# Side-chain swaps in a nanobody against an M23 family metallopeptidase

The target was an M23 family metallopeptidase from Desulfuromonadales.

Target sequence: MRGQVVRNFCTTGDNPCKGVEIATAPGTAVLASSAGKVIYSGDGIRGYGNLLIIKHDKEFFSVYGFNEKNLVKSGAFVSKGQKIALSGTPPGGGKARLHFEIRHGKQSVDPALYLP

Starting nanobody (numbered sequentially along the chain): DVQLVESGGGLVQAGGSLRVSCAASGRTSDIFRMGWFRQAPGKEREFVAAINLILGITYYADSVKGRFTISRDSAKNTVYLQMNSLKPEDTAVYYCAADSQISEEGVGLAGQYAYWGQGTQVTVSS

All structures and effects were computed predictions, and none was measured in the laboratory.

## 1. L55K/I57T/I102A

In the starting binder's CDR2, L55 lay against target I45, Y48, I53 and V63 and hydrogen-bonded through its backbone to target R103, while I57 grazed target I45 and Y48. CDR3 residue I102 rested on target I39 and Y40. The mutant was predicted to destabilize the complex severely. No reliable pose emerged, plausibly because lysine brought charge into a hydrophobic patch while the other swaps removed nonpolar surface.

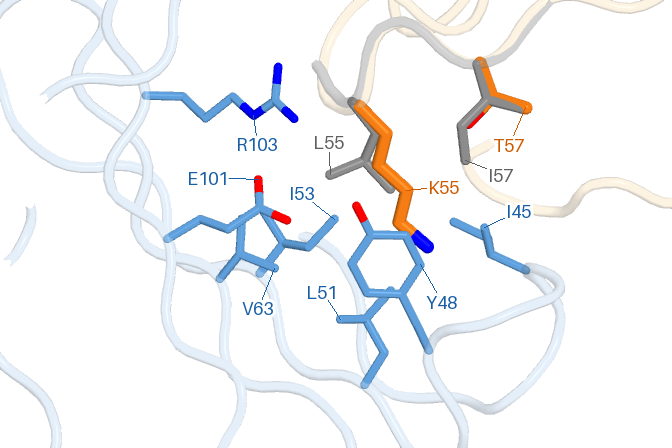
Binder L55K/I57T overlaid on the earlier pose near target I45, Y48, I53 and V63, with old side chains gray, new ones orange and target residues blue. Here and below, any dashes link polar atoms that lie close in one sampled model; the text goes by what most predictions agree on, which may be fewer bonds.

## 2. I57T/A110P

Binder I57 had only a glancing contact with target I45 and Y48, and A110 in CDR3 had no consistent partner. The predicted effect was negative, so the starting design remained the incumbent. The mutant could not be placed with confidence, which such sparse contacts did not explain.

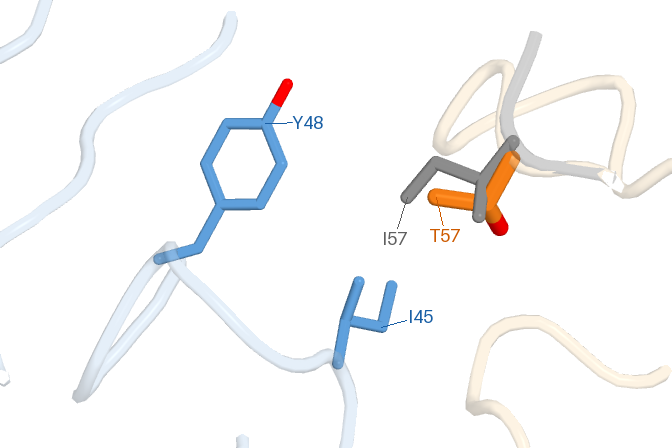
Binder I57T overlaid on the earlier pose beside target I45 and Y48.

## 3. S29D/F32L/L55T

In CDR1, the S29 backbone hydrogen-bonded to target K55 and F32 touched target I39; binder L55 occupied the hydrophobic patch. Together the swaps were expected to hurt greatly, and the pose became uncertain. Threonine was probably too short and polar to replace leucine, although the CDR1 swaps may have contributed.

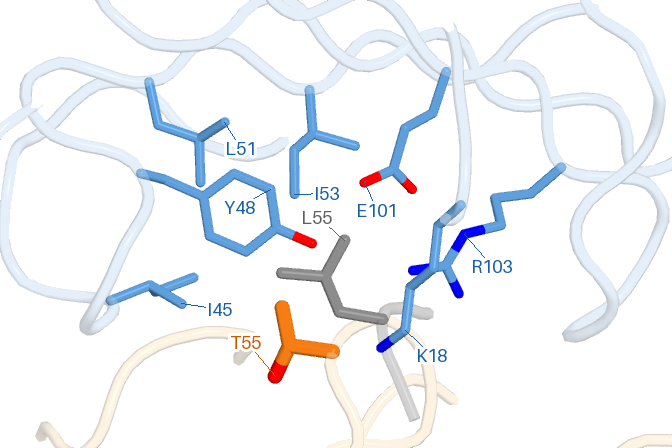
Binder L55T with target I45, Y48, I53 and R103.

## 4. I54V/L55Y/I102Q

CDR2 residue I54 contacted target I53 and F61, next to binder L55 in its patch, while binder I102 met target I39 and Y40. The predicted effect was strongly negative, with no dependable pose. Shortening one aliphatic side chain, enlarging another and making the third polar likely spoiled the fit to this nonpolar surface.

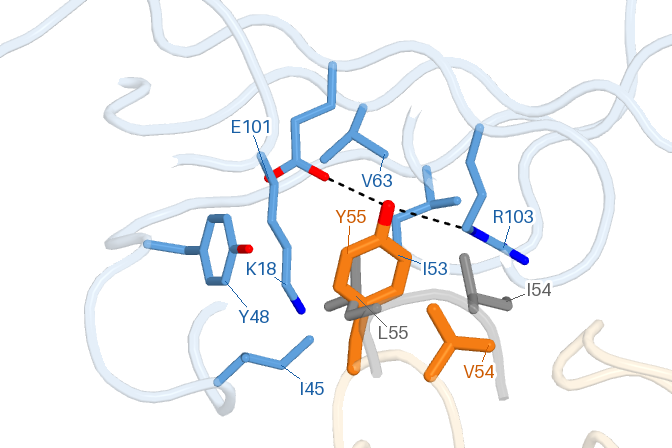
Binder I54V/L55Y with target I45, Y48, I53 and V63.

## 5. I102L/S103G

In CDR3, I102 sat on target I39 and Y40, and S103 on target Y40 and G44. This pair was predicted to stabilize the complex, and the mutant became the incumbent. Binder L102 kept the same partners, G103 only brushed target Y40, G44 and I45, and binder D30 gained a salt bridge to target K55. Leucine's different branching and glycine's backbone freedom may have let the loop settle better, but neither swap was tested alone.

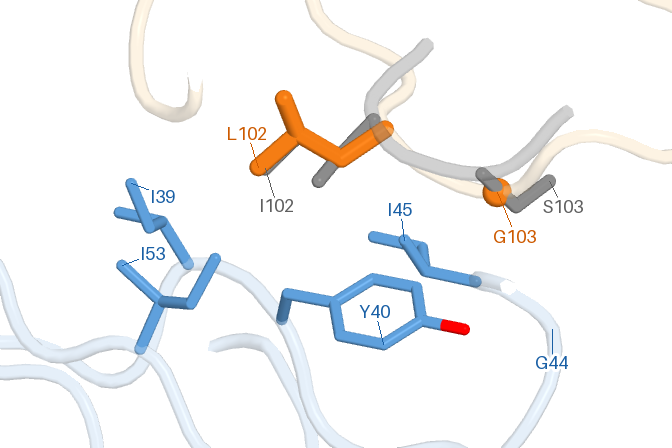
Binder I102L/S103G with target I39, Y40, G44, I45 and I53.

## 6. D30W/L53H/E104H

D30 in CDR1 paired with target K55, and L53 in CDR2 leaned on target K106. E104 in CDR3 lay against target G44 and I45 and hydrogen-bonded to the backbones of target G44 and R46. Replacing all three was expected to hurt badly. No trustworthy pose remained; loss of the salt bridge and crowding of the target's G44 loop by a ring were possible causes.

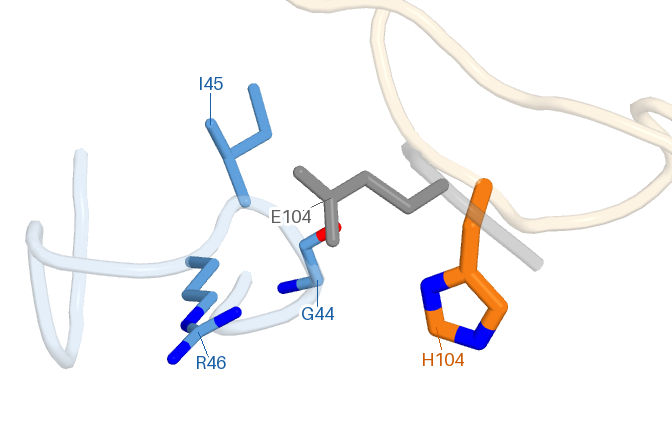
Binder E104H with target G44, I45 and R46.

## 7. S29L/I54L/E104D

Binder S29 offered only a backbone hydrogen bond to target K55. Binder I54 touched target I53 and F61, its backbone bonding to target R103, and E104 held the target's G44 loop. The predicted effect was positive, and all three swaps were carried forward.

Binder L29 now rested on target E59 and F61 and made a backbone hydrogen bond to target K106. Binder L54 added packing against target R103, and D104 preserved the loop contacts. Elsewhere, binder F32 reached target K106, and the backbones of binder T28 and T58 bonded to target K106 and R46, respectively. Hydrogen bonds from binder L55 to target R103 and from binder R72 to target K106 were lost. Broader nonpolar coverage around target F61 may have outweighed those losses.

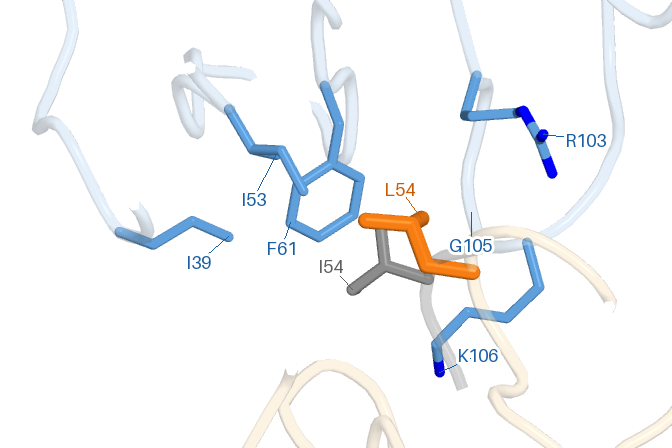
Binder I54L with target I53, F61, R103 and K106.

## 8. L54I/D104G

Binder L54 lay against target I53, F61 and R103, and D104 hydrogen-bonded to the target's G44 loop. The mutant was predicted to destabilize the complex greatly and had no well-defined pose. Because isoleucine had been accommodated at position 54 earlier, suspicion fell more on glycine, which removed a hydrogen-bonding side chain and followed another glycine in CDR3.

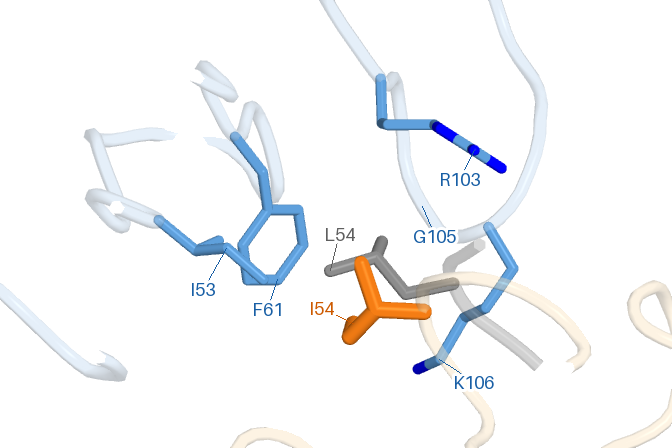
Binder L54I with target I53, F61 and R103.

## 9. L55Y/D104Y

Binder L55 filled the hydrophobic patch, its backbone now bonded to target K18, while binder D104 sat against target G44 and I45. The two tyrosines had a strongly negative predicted effect. The binder could not be positioned reliably, as with the earlier mutant containing L55Y, suggesting too little room for an aromatic ring at one or both sites.

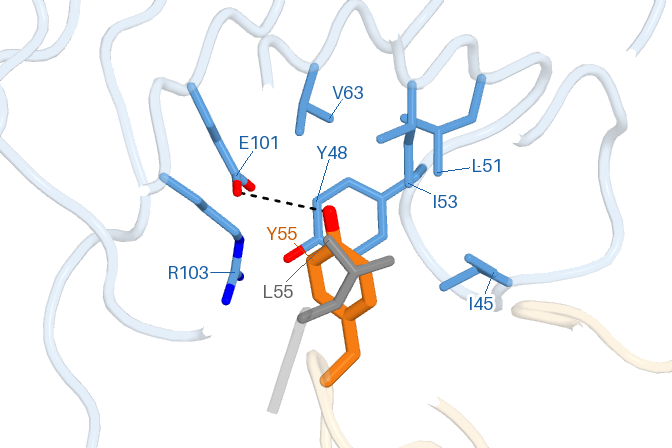
Binder L55Y with target I45, Y48, L51, I53 and V63.

## 10. D99G/E105R

In CDR3, D99 had no persistent target contact and E105 only skimmed target G44. These swaps were expected to help, and both joined the incumbent. Neither G99 nor R105 touched the target steadily, so contacts did not account for the gain. A change in loop conformation or overall charge was conceivable.

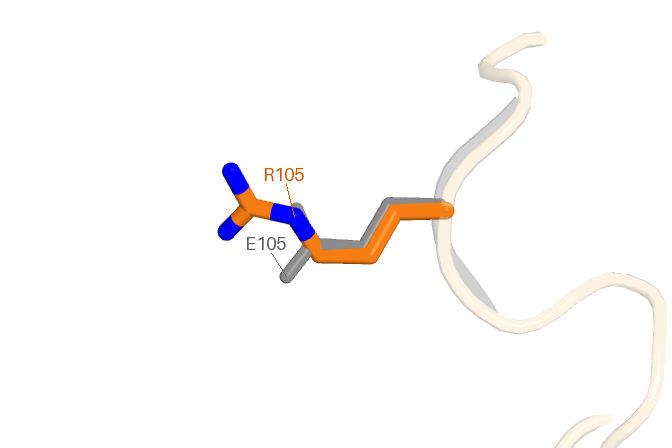
Binder E105R, with no target residue near enough to be drawn.

## 11. L55M/D104W

Binder L55 contacted target I45, Y48, I53 and V63, and binder D104 engaged target G44, I45 and R46. A large destabilization was predicted. M55 retained leucine's partners, whereas W104 kept only target G44, losing I45 and the hydrogen bond to R46. Binder L54 traded target F61 for K106, binder I57 left target Y48, and framework S74 left target K106. The bulky indole may have displaced the binder, though a cost from methionine could not be excluded.

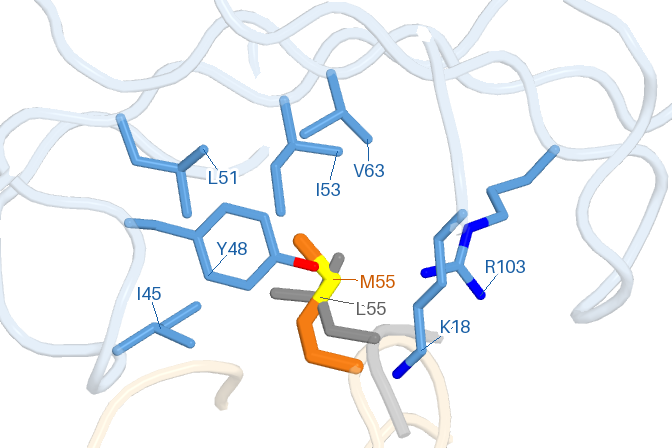
Binder L55M with target K18, I45, Y48, I53 and V63.

## 12. L29M/L55V

Binder L29 covered target E59 and F61, and binder L55 spanned the hydrophobic patch. This mutant was expected to hurt substantially. M29 added a contact with target K55, but V55 lost target I45, I53 and V63, keeping Y48 and the backbone bond to K18. Binder L102 also parted from target I53. Valine appeared too short to fill the patch, implying that hydrophobicity alone was insufficient.

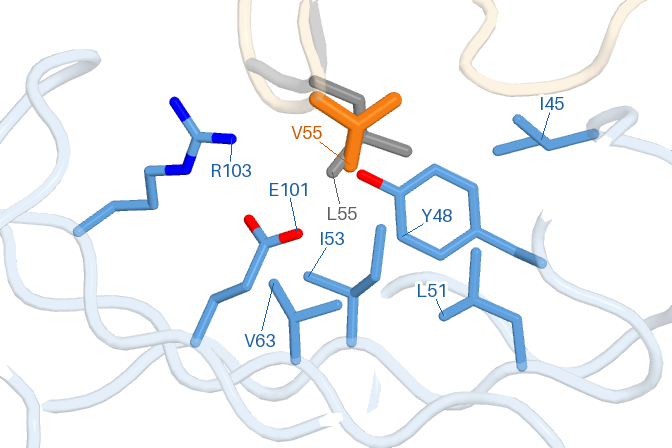
Binder L55V with target I45, Y48, I53 and V63.

## 13. I57W/G103W/D104M

In the incumbent, I57 rested on target R46 and Y48, G103 lightly touched target Y40, G44 and I45, and D104 bonded to the target's G44 loop. The predicted effect was sharply negative. No credible pose was obtained, perhaps because three larger side chains crowded the same target loop and methionine could not reproduce aspartate's polar interactions.

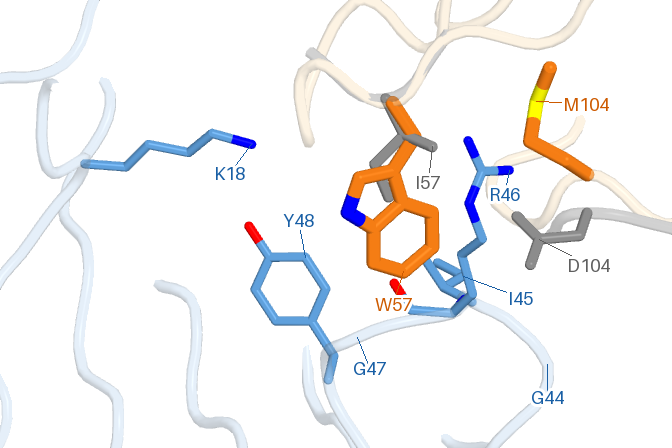
Binder I57W/D104M overlaid on the earlier pose near target G44, I45, R46 and Y48.

## 14. L29F/D104E

Binder L29 lay on target E59 and F61, and binder D104 on target G44 and I45. The swaps were predicted to destabilize the complex markedly. Yet both positions kept their contacts, F29 also reached target K55, and E104 added packing and a salt bridge with target R46. The contacts left this outcome unexplained, particularly as earlier incumbents had carried E104.

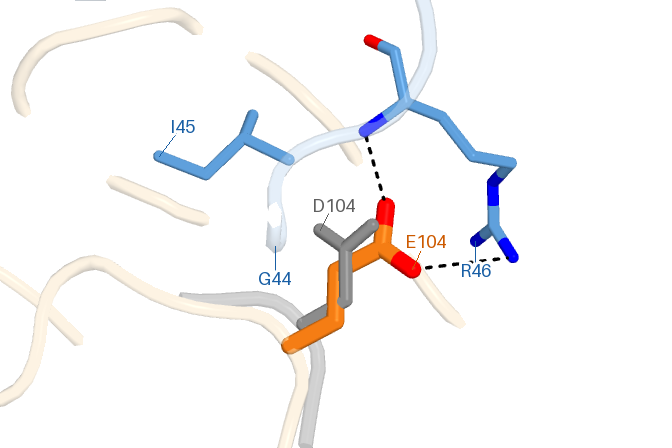
Binder D104E with target G44, I45 and R46.

## 15. D30G/I57T/G103V

Binder D30 formed the salt bridge to target K55, binder I57 met target R46 and Y48, and binder G103 lay close to target Y40, G44 and I45. The combination was expected to hurt severely and left the pose unresolved. Loss of the charge pair, reduced packing at position 57 and a branched residue in place of glycine could each have contributed.

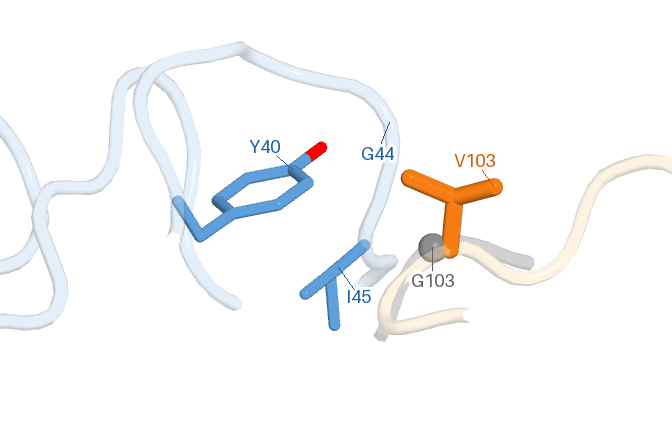
Binder G103V overlaid on the earlier pose beside target Y40, G44 and I45.

## Final design and target preferences

The best design was mutant 10, which carried S29L/I54L/D99G/I102L/S103G/E104D/E105R. Relative to the start, these swaps were predicted to stabilize the complex greatly, and the interface was modelled with confidence.

Final sequence: DVQLVESGGGLVQAGGSLRVSCAASGRTLDIFRMGWFRQAPGKEREFVAAINLLLGITYYADSVKGRFTISRDSAKNTVYLQMNSLKPEDTAVYYCAAGSQLGDRGVGLAGQYAYWGQGTQVTVSS

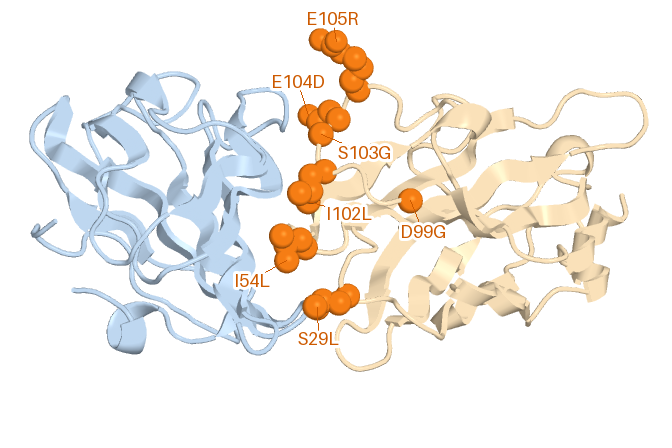
The whole final complex, with the target pale blue, the binder pale orange and side chains that differ from the start as orange spheres.

The predictions favored a core of binder leucines on the target's nonpolar surface: L55 on I45, Y48, I53 and V63; L54 on I53 and F61; L102 on I39, Y40 and I53; and L29 on F61. Polar contacts bordered this core. Binder D30 paired with target K55, D104 bonded to the backbone of the target's G44 loop, and CDR1 and CDR2 backbones bonded to target K18, R46, R103 and K106. Beside that loop, the favored binder had isoleucine at 57 and glycine at 103.

The predictions disfavored every mutant that replaced binder L55, whether with a charged, polar, shorter, more flexible or aromatic residue. They also went against mutants that removed binder D30, placed threonine or tryptophan at 57, put valine or tryptophan at 103, or introduced glycine, methionine or a ring at 104. Because swaps always came in groups, these positional preferences remained inferences. Overall, the predictions favored medium aliphatic side chains in the core and compact residues against the G44 loop over added bulk, even where larger residues made extra contacts.